How can a small helical protein grip a surface that mixes charges of both signs with exposed loop backbone and a few greasy side chains? That is the problem posed by this site on bis(5'-nucleosyl)-tetraphosphatase (symmetrical) from Alkalispirochaeta. The structures and outcomes below all come from modelling, and none has been checked by experiment.

Target sequence: MSSFADMIPVIERLERELPRFLSPDRYSHTLRVRQVAEALGRRFSLPLLPVGLAALAHDLERDRSHSDLLSCARERGIPLARRDLAHPVLLHGPVAADRLRREYHVVDEAVLQAVRHHTLGHPCFAEPSHQVGQVLFVADFCDPLRASVDGAMQEEILALADLPCMVREVIARTRAIFGELEEPTEQLYARLNGVNGNGA

Starting binder: MLTPAEQFQQRSREVEEAIDEATTFKEAAKAEAQFQIHQDNYNNAVAEGTPEERRELRRLNREFEERFGRKKAAAKERIRAAQ

This is the structural model for those sequences.
């Protein structure tokens, strides 16, 4: 039994529909992120259908207006943090995850959490059950046409031995480029470095 | 008073100038952030626009995205070469 086979029609539907929802630049970014994510998936022996689905879907709602994102979040009961009111574009992850569940019938929690939290990360990405989220978070940063990041740096990150190390380095580099990070990103960083753990 | 299309074009020029003038990856990051804000404002303007305004904004944005994509690639190479 392969629960992942149910993702094939969803992926095919997204391939048809995304060019209508996204600007050419955003759609091209999505395809490049999928390519990076699937390469990581192959390297770490992850199921490729969840990885590809999460990458294809991650920016599904990215080109919606701020008023639409806010209305959608209120209507669907998606939690609104103060940062979301100040920057409604941050809702595109949670709104996309909700749409995947309700309209595309995606039930895989690792995929949904990867899409929901792809922009800021989330402490759940420190858990072994959320490798799809780790992959997507890294792949989004490692888009080869991201002008803000040196290609040599992206190559160094992608050469690291495991996904948690890659996620940590993406966060460290994001802080170096942009300064102070949002709370979920800092919580994830702390979890990956063991700050929250009471490990023996 | 600028029309939506004129406001879009003015902001497009500002964003293009920012990426053209970027000499470090940090400056390129700021230009990419301005691009994202510009795209968010574009999406809002399209949602609120008349059919004629929407058609013109979409045409202008397609042309802008093509130019900015080339400028992004050029900036990445320029900054790397200066390292």
């Amino acid at each position: 039994m392969s629960s992942f086979a149910d993702m094939i029609p969803v992926i095919e539907r997204l391939e048809r529909e995304l060019p209508r929802f996204l600007s050419p630049d955003r759609y091209s970014h999505t395809l490049r992120v999928r390519q990076v994510a699937e390469a990581l998936g192959r390297r770490f022996s992850l199921p490729l259908l969840p990885v590809g689905l999460a990458a294809l879907a991650h920016d599904l709602e990215r080109d919606r207006s701020h008023s639409d994102l806010l209305s959608c979040a209120r209507e669907r009961g998606i939690p609104l943090a103060r940062r979301d009111l100040a920057h409604p574009v941050l809702l595109h992850g949670p709104v996309a995850a909700d749409r995947l569940r309700r309209e595309y019938h995606v039930v895989d929690e690792a995929v949904l959490q990867a899409v929901r939290h792809h922009t800021l990360g989330h402490p759940c990405f420190a858990e072994p059950s959320h490798q799809v989220g780790q992959v997507l978070f890294v792949a989004d940063f490692c888009d080869p046409l991201r002008a803000s990041v040196d290609g040599a740096m992206q190559e160094e990150i992608l050469a690291l031995a495991d996904l948690p190390c890659m996620v940590r380095e993406v966060i460290a580099r994001t802080r170096a480029i942009f300064g102070e990070l949002e709370e979920p990103t800092e919580q994830l960083y702390a979890r990956l470095n063991g700050v929250n753990g009471n490990g023996a | 008073m600028l029309t939506p299309a004129e406001q879009f074009q003015q902001r497009s020029r500002e964003v293009e100038e920012a990426i053209d003038e970027a000499t470090t990856f940090k400056e390129a990051a700021k230009a990419e952030a301005q691009f994202q804000i510009h795209q968010d404002n574009y999406n809002n303007a399209v949602a609120e626009g008349t059919p004629e305004e929407r058609r013109e904004l979409r045409r202008l944005n397609r042309e802008f995205e093509e130019r900015f994509g080339r400028k992004k690639a050029a900036a990445k190479e320029r900054i790397r070469a200066a390292q």

The binder meets the target with its second helix (contacts from F25 to N44) and its third (E65 to R80). Every swap is in the binder. Each variant is built from and compared with the reference, the best design so far.

What happens with E32A and D40S? E32 hydrogen-bonds to the target's A147 and S148, while D40 forms a salt bridge with target R62 and rests against H66.

Result: The pair is predicted to diminish binding. No reliable complex emerges, so the new contacts are unknown. Removing two carboxylates probably costs polar anchors, though their shares cannot be separated.

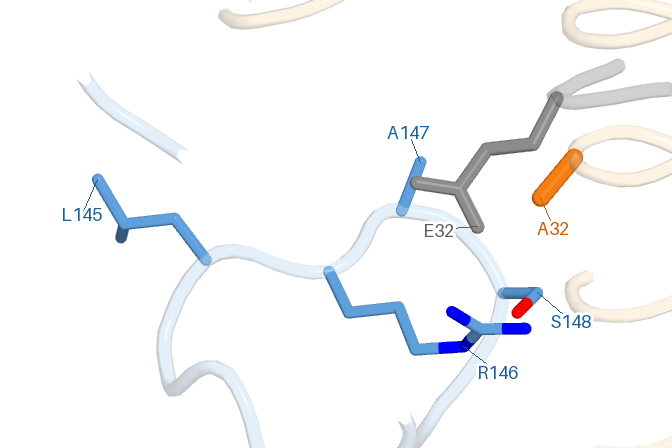
E32A near target L145 to S148, with the old side chain gray, the new one orange and the target blue. In every panel, a dashed line is a polar contact in that particular model; the discussion ignores those that don't recur across predictions.

How do A29G and Q39N fare? A29 lies against the target's S148 and F178, and Q39 has no lasting contact.

Result: The calculation strongly favors this variant, which becomes the reference. G29 only grazes target A147 and S148, and N39 hydrogen-bonds to R26. Binder K72 trades its salt bridge with target D25 for contacts with L145, and E32 loses its bonds to S148. Removing a methyl group may let the helix settle differently, or the shorter amide may suit the arginine.

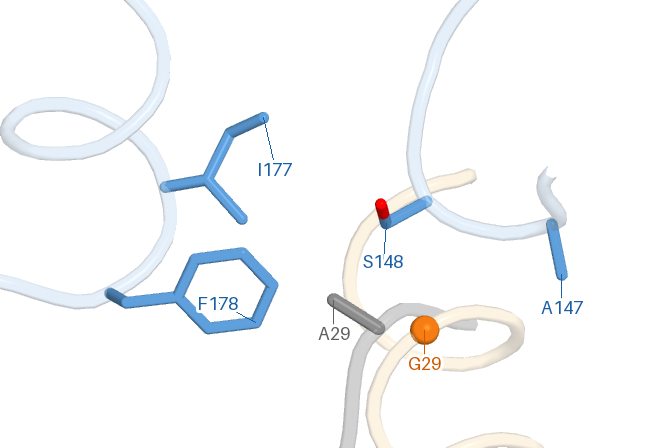
A29G beside target A147, S148, I177 and F178.

What does H38Q do, given that H38 makes no regular contact with the target?

Result: It is expected to help, and joins the reference. Q38 is no more engaged than the histidine was. Binder K26 gains contact with target I177, while E65 lets go of target S23 and D25. These indirect changes do not readily explain the gain.

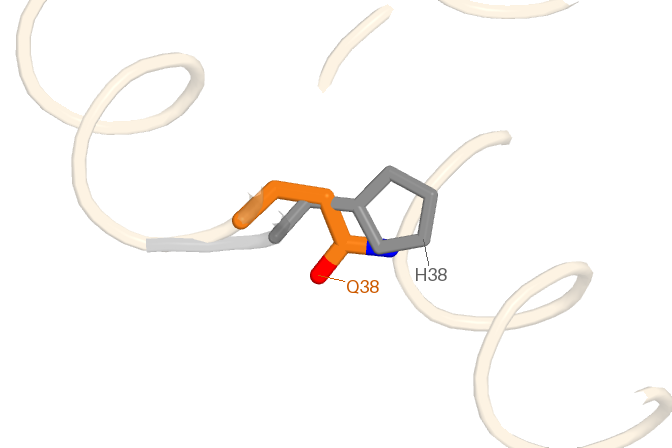
H38Q, with no target residue near enough to draw.

What about F35Y with Q36D? F35 leans on the target's D25, and Q36 hydrogen-bonds to its R26 and R62.

Result: These swaps are predicted to boost binding, and both are carried forward. Y35 hydrogen-bonds to target D25, D36 forms a salt bridge with R26, and binder E65 regains target S23. A hydroxyl facing an acid and a carboxylate facing an arginine are both plausible improvements, but neither is tested alone.

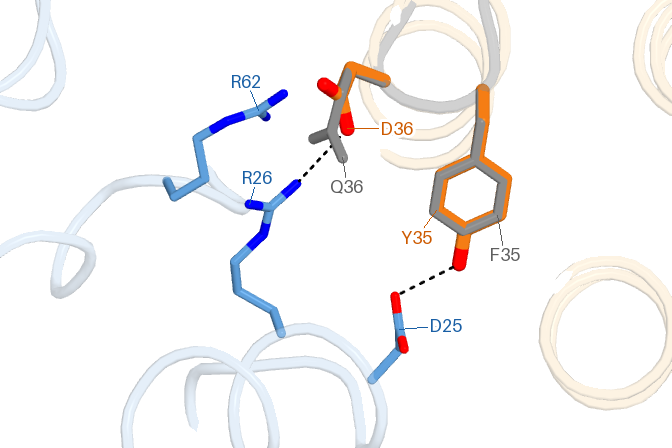
F35Y and Q36D with target D25, R26 and R62.

What follows from F25Y and N43H? F25 covers the target's S148, V149 and D150, and N43 sits against target D63, hydrogen-bonding to its backbone.

Result: The variant is heavily disfavored by the calculation. Both new residues keep the old contacts, and Y25 adds a hydrogen bond to target D150. However, binder N39 and E65 lose their bonds to target R26 and S23. The larger side chains may disturb the fit elsewhere, though the contacts explain little of so large a drop.

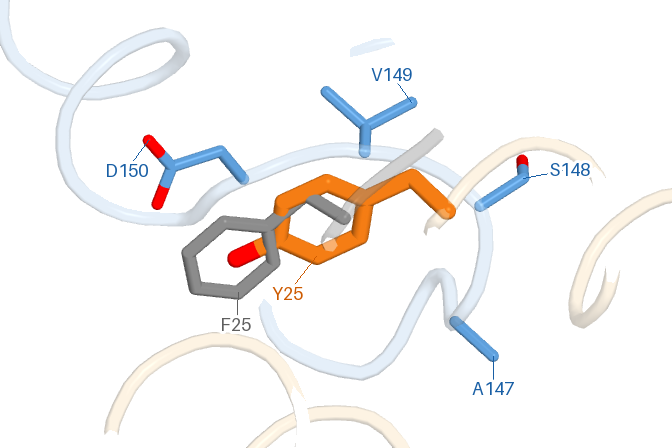
F25Y against target A147 to D150.

How does K30R compare? K30 only brushes the target's I177 and F178.

Result: Predicted binding is essentially unchanged, so the reference keeps lysine. R30 hydrogen-bonds to the backbone of target I177 and lies against F178. Perhaps these contacts only repay the cost of ordering a long, flexible side chain.

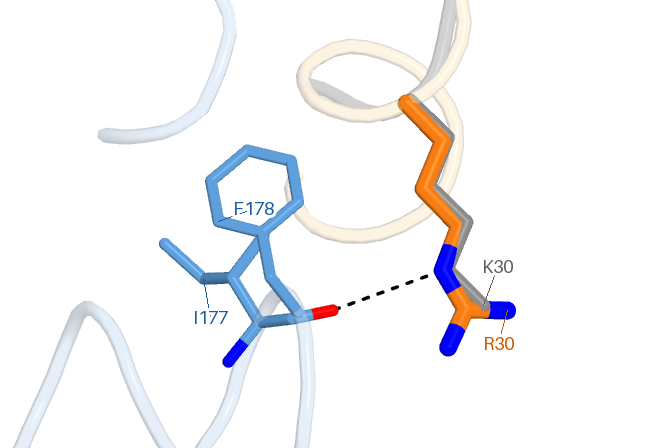
K30R beside target I177 and F178.

What is the effect of A33V and N44Y? A33 skims the target's F178, while N44 rests on target H66 and hydrogen-bonds to its backbone.

Result: Together they are expected to hurt considerably. Neither new residue holds a contact, and binder Y35 and N39 lose their bonds to target D25 and R26. The ring may be unable to replace the amide's backbone bond, and valine is less suited to a helix than alanine.

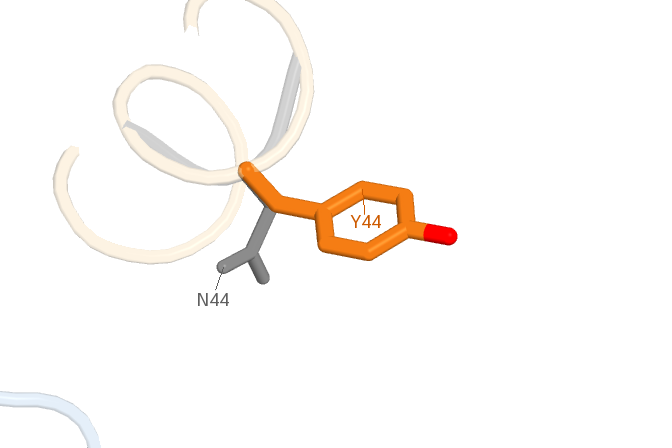
N44Y, with the old binder laid onto the new pose and no target residue close enough to draw.

How does the binder respond to G29L and E32G? G29 lies just within reach of the target's A147, S148 and F178. E32 sits against A147 and hydrogen-bonds to its backbone.

Result: Predicted binding falls sharply, and the binder shifts on the target. L29 meets target V149 and I177, but G32 makes only glancing contact. Binder F25 loses target S148 and V149, and A28 loses A147. Leucine may wedge the helix aside just as the glutamate's anchor disappears.

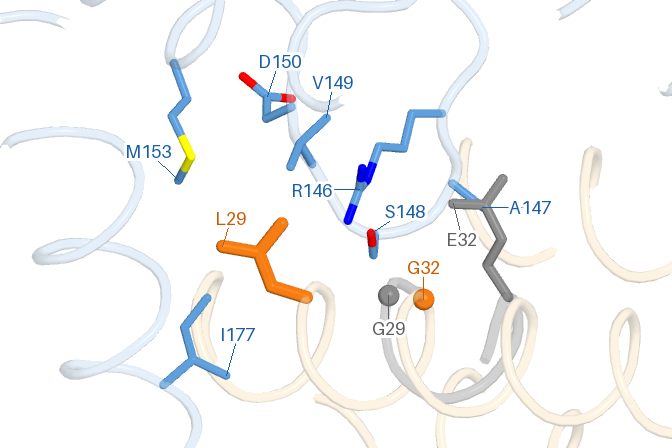
G29L and E32G near target R146 to D150, M153 and I177.

What do N43Y and E48H bring? N43 hydrogen-bonds to the backbone of target D63, and E48 has no consistent partner on the target.

Result: The calculation disfavors them by a wide margin. Y43 still leans on target D63 but lacks the backbone bond, and H48 finds no partner. Binder N39 switches from target R26 to D63, and Y35 loses its bond to D25. As with histidine earlier, a ring at 43 may unsettle the neighboring contacts, although each comes with a second swap.

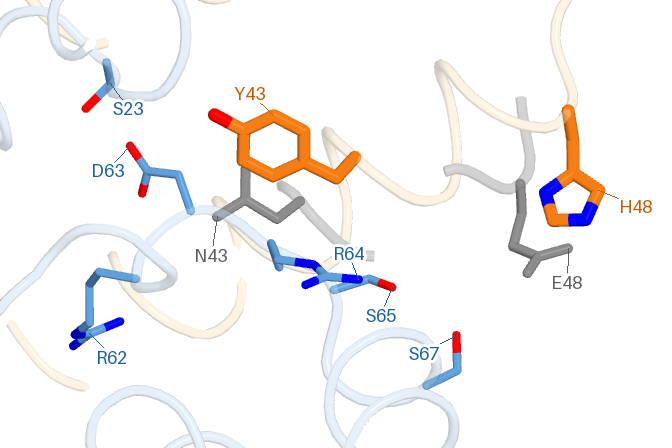
N43Y and E48H, with target S23, R62 to S65 and S67.

What if the swaps are E32D and K76R? E32 hydrogen-bonds to the backbone of target A147. K76 does so to the backbone of target P144 and R146, and lies along R146 and A147.

Result: The pair is predicted to diminish binding greatly, despite conserving both charges. D32 touches target A147 without the hydrogen bond. R76 keeps the lysine's bonds and adds one to target V149, while binder K72 loses its bond to L145. Aspartate may be too short, or arginine may crowd its neighbor.

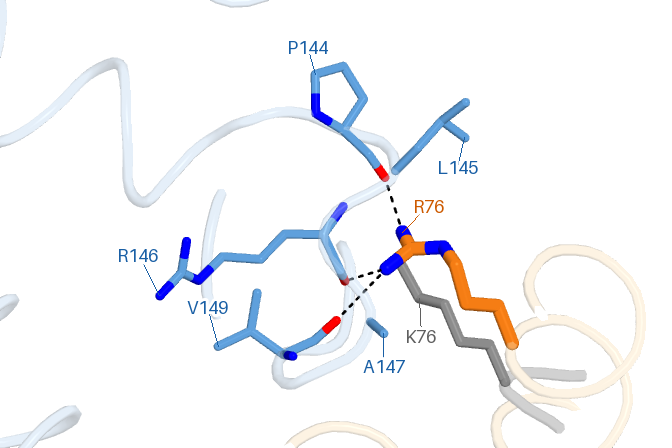
K76R among target P144 to A147 and V149.

Where do A33V and K76H lead? A33 is marginally in contact with the target's F178, and K76 bonds to the backbone of its P144 and R146.

Result: This variant is expected to hurt badly, and the model cannot place it with confidence. Histidine, shorter and mostly neutral, probably replaces lysine poorly. Yet A33V has now appeared in two disfavored variants and may contribute too.

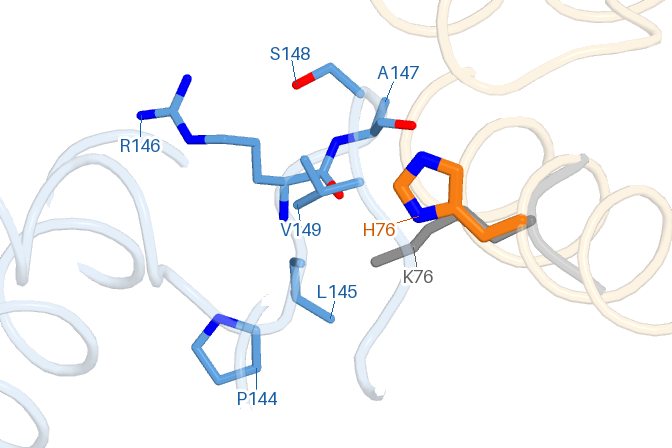
K76H near target P144 to V149, with the variant laid onto the earlier design's pose.

How do Y35L and N39S perform? Y35 hydrogen-bonds to the target's D25, and N39 to its R26.

Result: They are strongly disfavored by the calculation. L35 scarcely reaches target D25, and S39 only brushes D63. Binder D40 loses its salt bridge with target R62, which pairs with D36 instead. Leucine has no side-chain donor and serine has little reach, which probably loosens this polar patch.

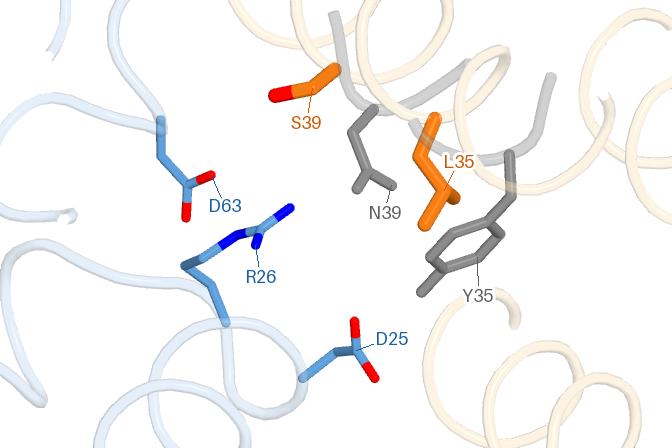
Y35L and N39S near target D25, R26 and D63.

What does K76E do on its own? K76 donates hydrogen bonds to the backbone of target P144 and R146.

Result: A steep loss of binding is predicted, with no trustworthy arrangement of the complex. Backbone carbonyl oxygens welcome an ammonium group, whereas a carboxylate cannot donate to them and is likely repelled.

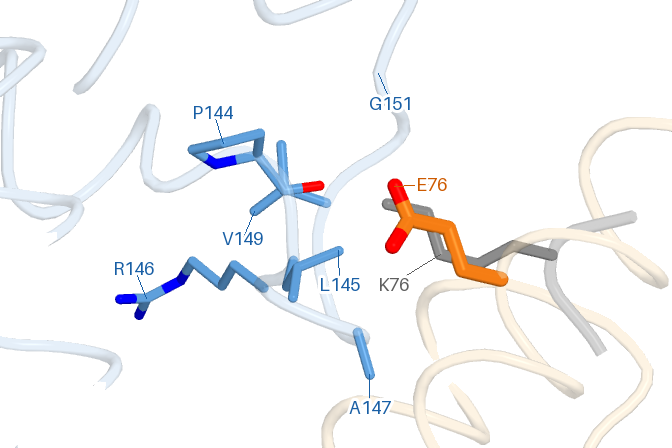
K76E with target P144 to A147, V149 and G151.

What comes of E65Q? E65 hydrogen-bonds to the target's S23 and sits near the like charge of its D25.

Result: The calculation has no real preference, and E65 stays. Q65 has only faint contact with those two residues, and binder N39 loses its bond to target R26. Relief from repulsion may offset the lost hydrogen bonds.

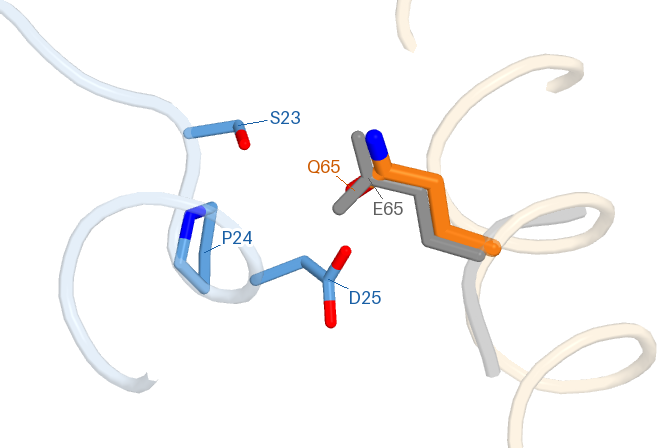
E65Q beside target S23, P24 and D25.

How does E32L fare? E32 nestles against target A147 and hydrogen-bonds to its backbone.

Result: This single swap is expected to hurt severely. The binder shifts, leaving L32 against target S148, while binder A28 loses target A147 and Y35 loses its bond to D25. The glutamate's backbone bond probably sets the helix in place, which fits its absence or doubtful status in every variant at this position.

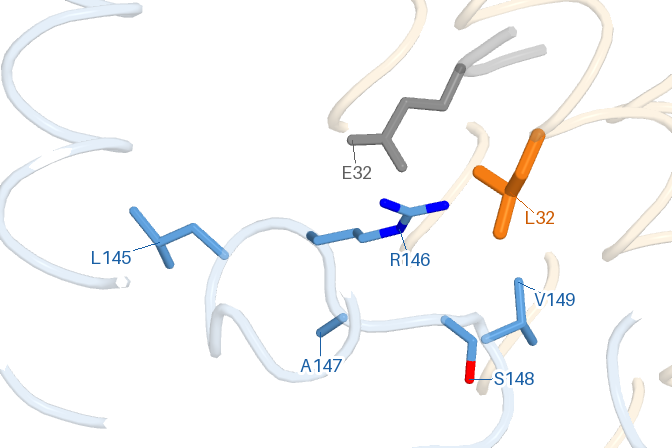
E32L near target L145 to V149.

What is the outcome of A28L? A28 sits directly against the target's A147.

Result: It is predicted to diminish binding markedly. L28 still touches target A147, but binder F25 loses target S148 and V149, and K26 loses I177. The added bulk likely props this end of the helix away from the target.

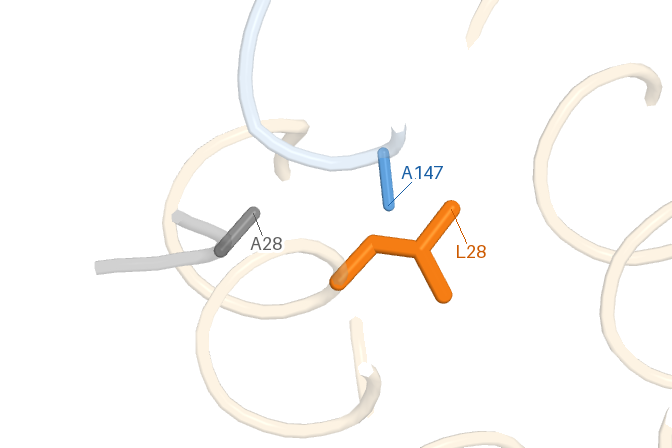
A28L facing target A147.

What happens with D40E and E48K? D40 forms a salt bridge with target R62 and lies against H66 and V89, while E48 stays clear of the target.

Result: The calculation comes down heavily against the pair. E40 merely grazes target S65, and K48 makes no lasting contact. Binder Y35 and N39 lose their bonds to target D25 and R26. An extra methylene may misplace the carboxylate, though the charge reversal at 48 could also matter.

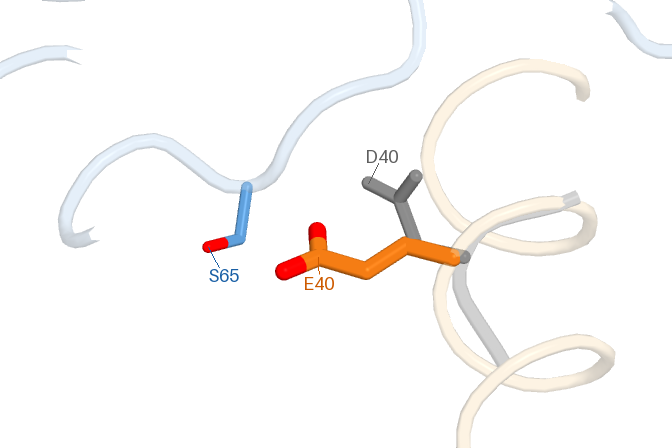
D40E near target S65, with the old binder laid onto the new pose.

How do A28E and N43H compare with the reference? A28 touches target A147, and N43 hydrogen-bonds to the backbone of target D63.

Result: They are expected to hurt greatly, and no dependable complex is obtained. Glutamate may crowd position 28 as leucine seems to, but N43H also appears in an earlier disfavored variant, so the cause remains shared or uncertain.

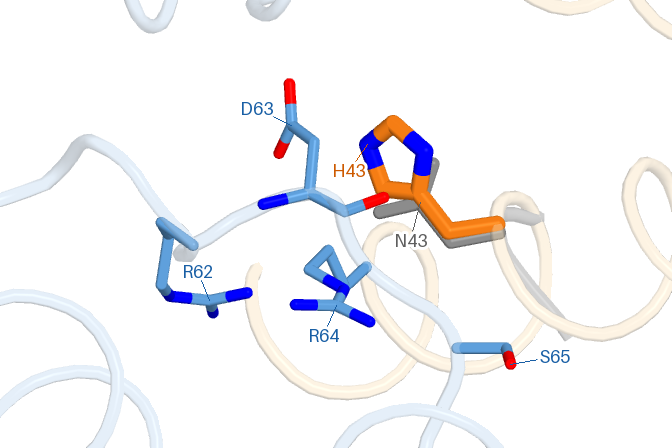
N43H near target R62 to S65, with the variant laid onto the earlier design's pose.

The best design overall carries A29G, F35Y, Q36D, H38Q and Q39N. Its interface is modelled with confidence, and its predicted binding is far better than that of the starting binder.

Final binder: MLTPAEQFQQRSREVEEAIDEATTFKEAGKAEAQYDIQNDNYNNAVAEGTPEERRELRRLNREFEERFGRKKAAAKERIRAAQ

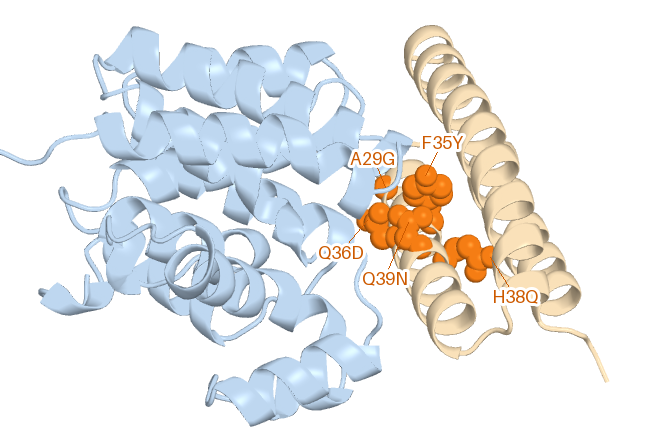
The final complex, with the target pale blue, the binder pale orange and side chains that differ from the start as orange spheres.

What, then, does this target want? Along its loop from P144 to D150, the predictions favor a binder that bonds to backbone and leaves room: glutamate at 32, lysine at 76 and a small alanine at 28, each supported by a single swap. Binder K72 adds a backbone bond, F25 covers the loop's end, and glycine at 29 is favored as part of a pair.

At the target's D25 and R26, the predictions favor a hydroxyl-bearing ring at binder position 35, an acid at 36 and a short amide at 39. From target R62 to H66, they favor keeping aspartate at 40 and asparagines at 43 and 44. These preferences all rest on paired swaps and are less certain individually. Glutamine at 38 is favored without an evident contact, while 30 and 65 tolerate the conservative swaps tried.

The predictions argue against bulk at 28, a hydrophobic residue at 32, an acid at 76 and, more tentatively, valine at 33 or rings at 43 and 44. Even a swap that keeps a charge or adds a contact needs judging by what happens across the rest of the interface.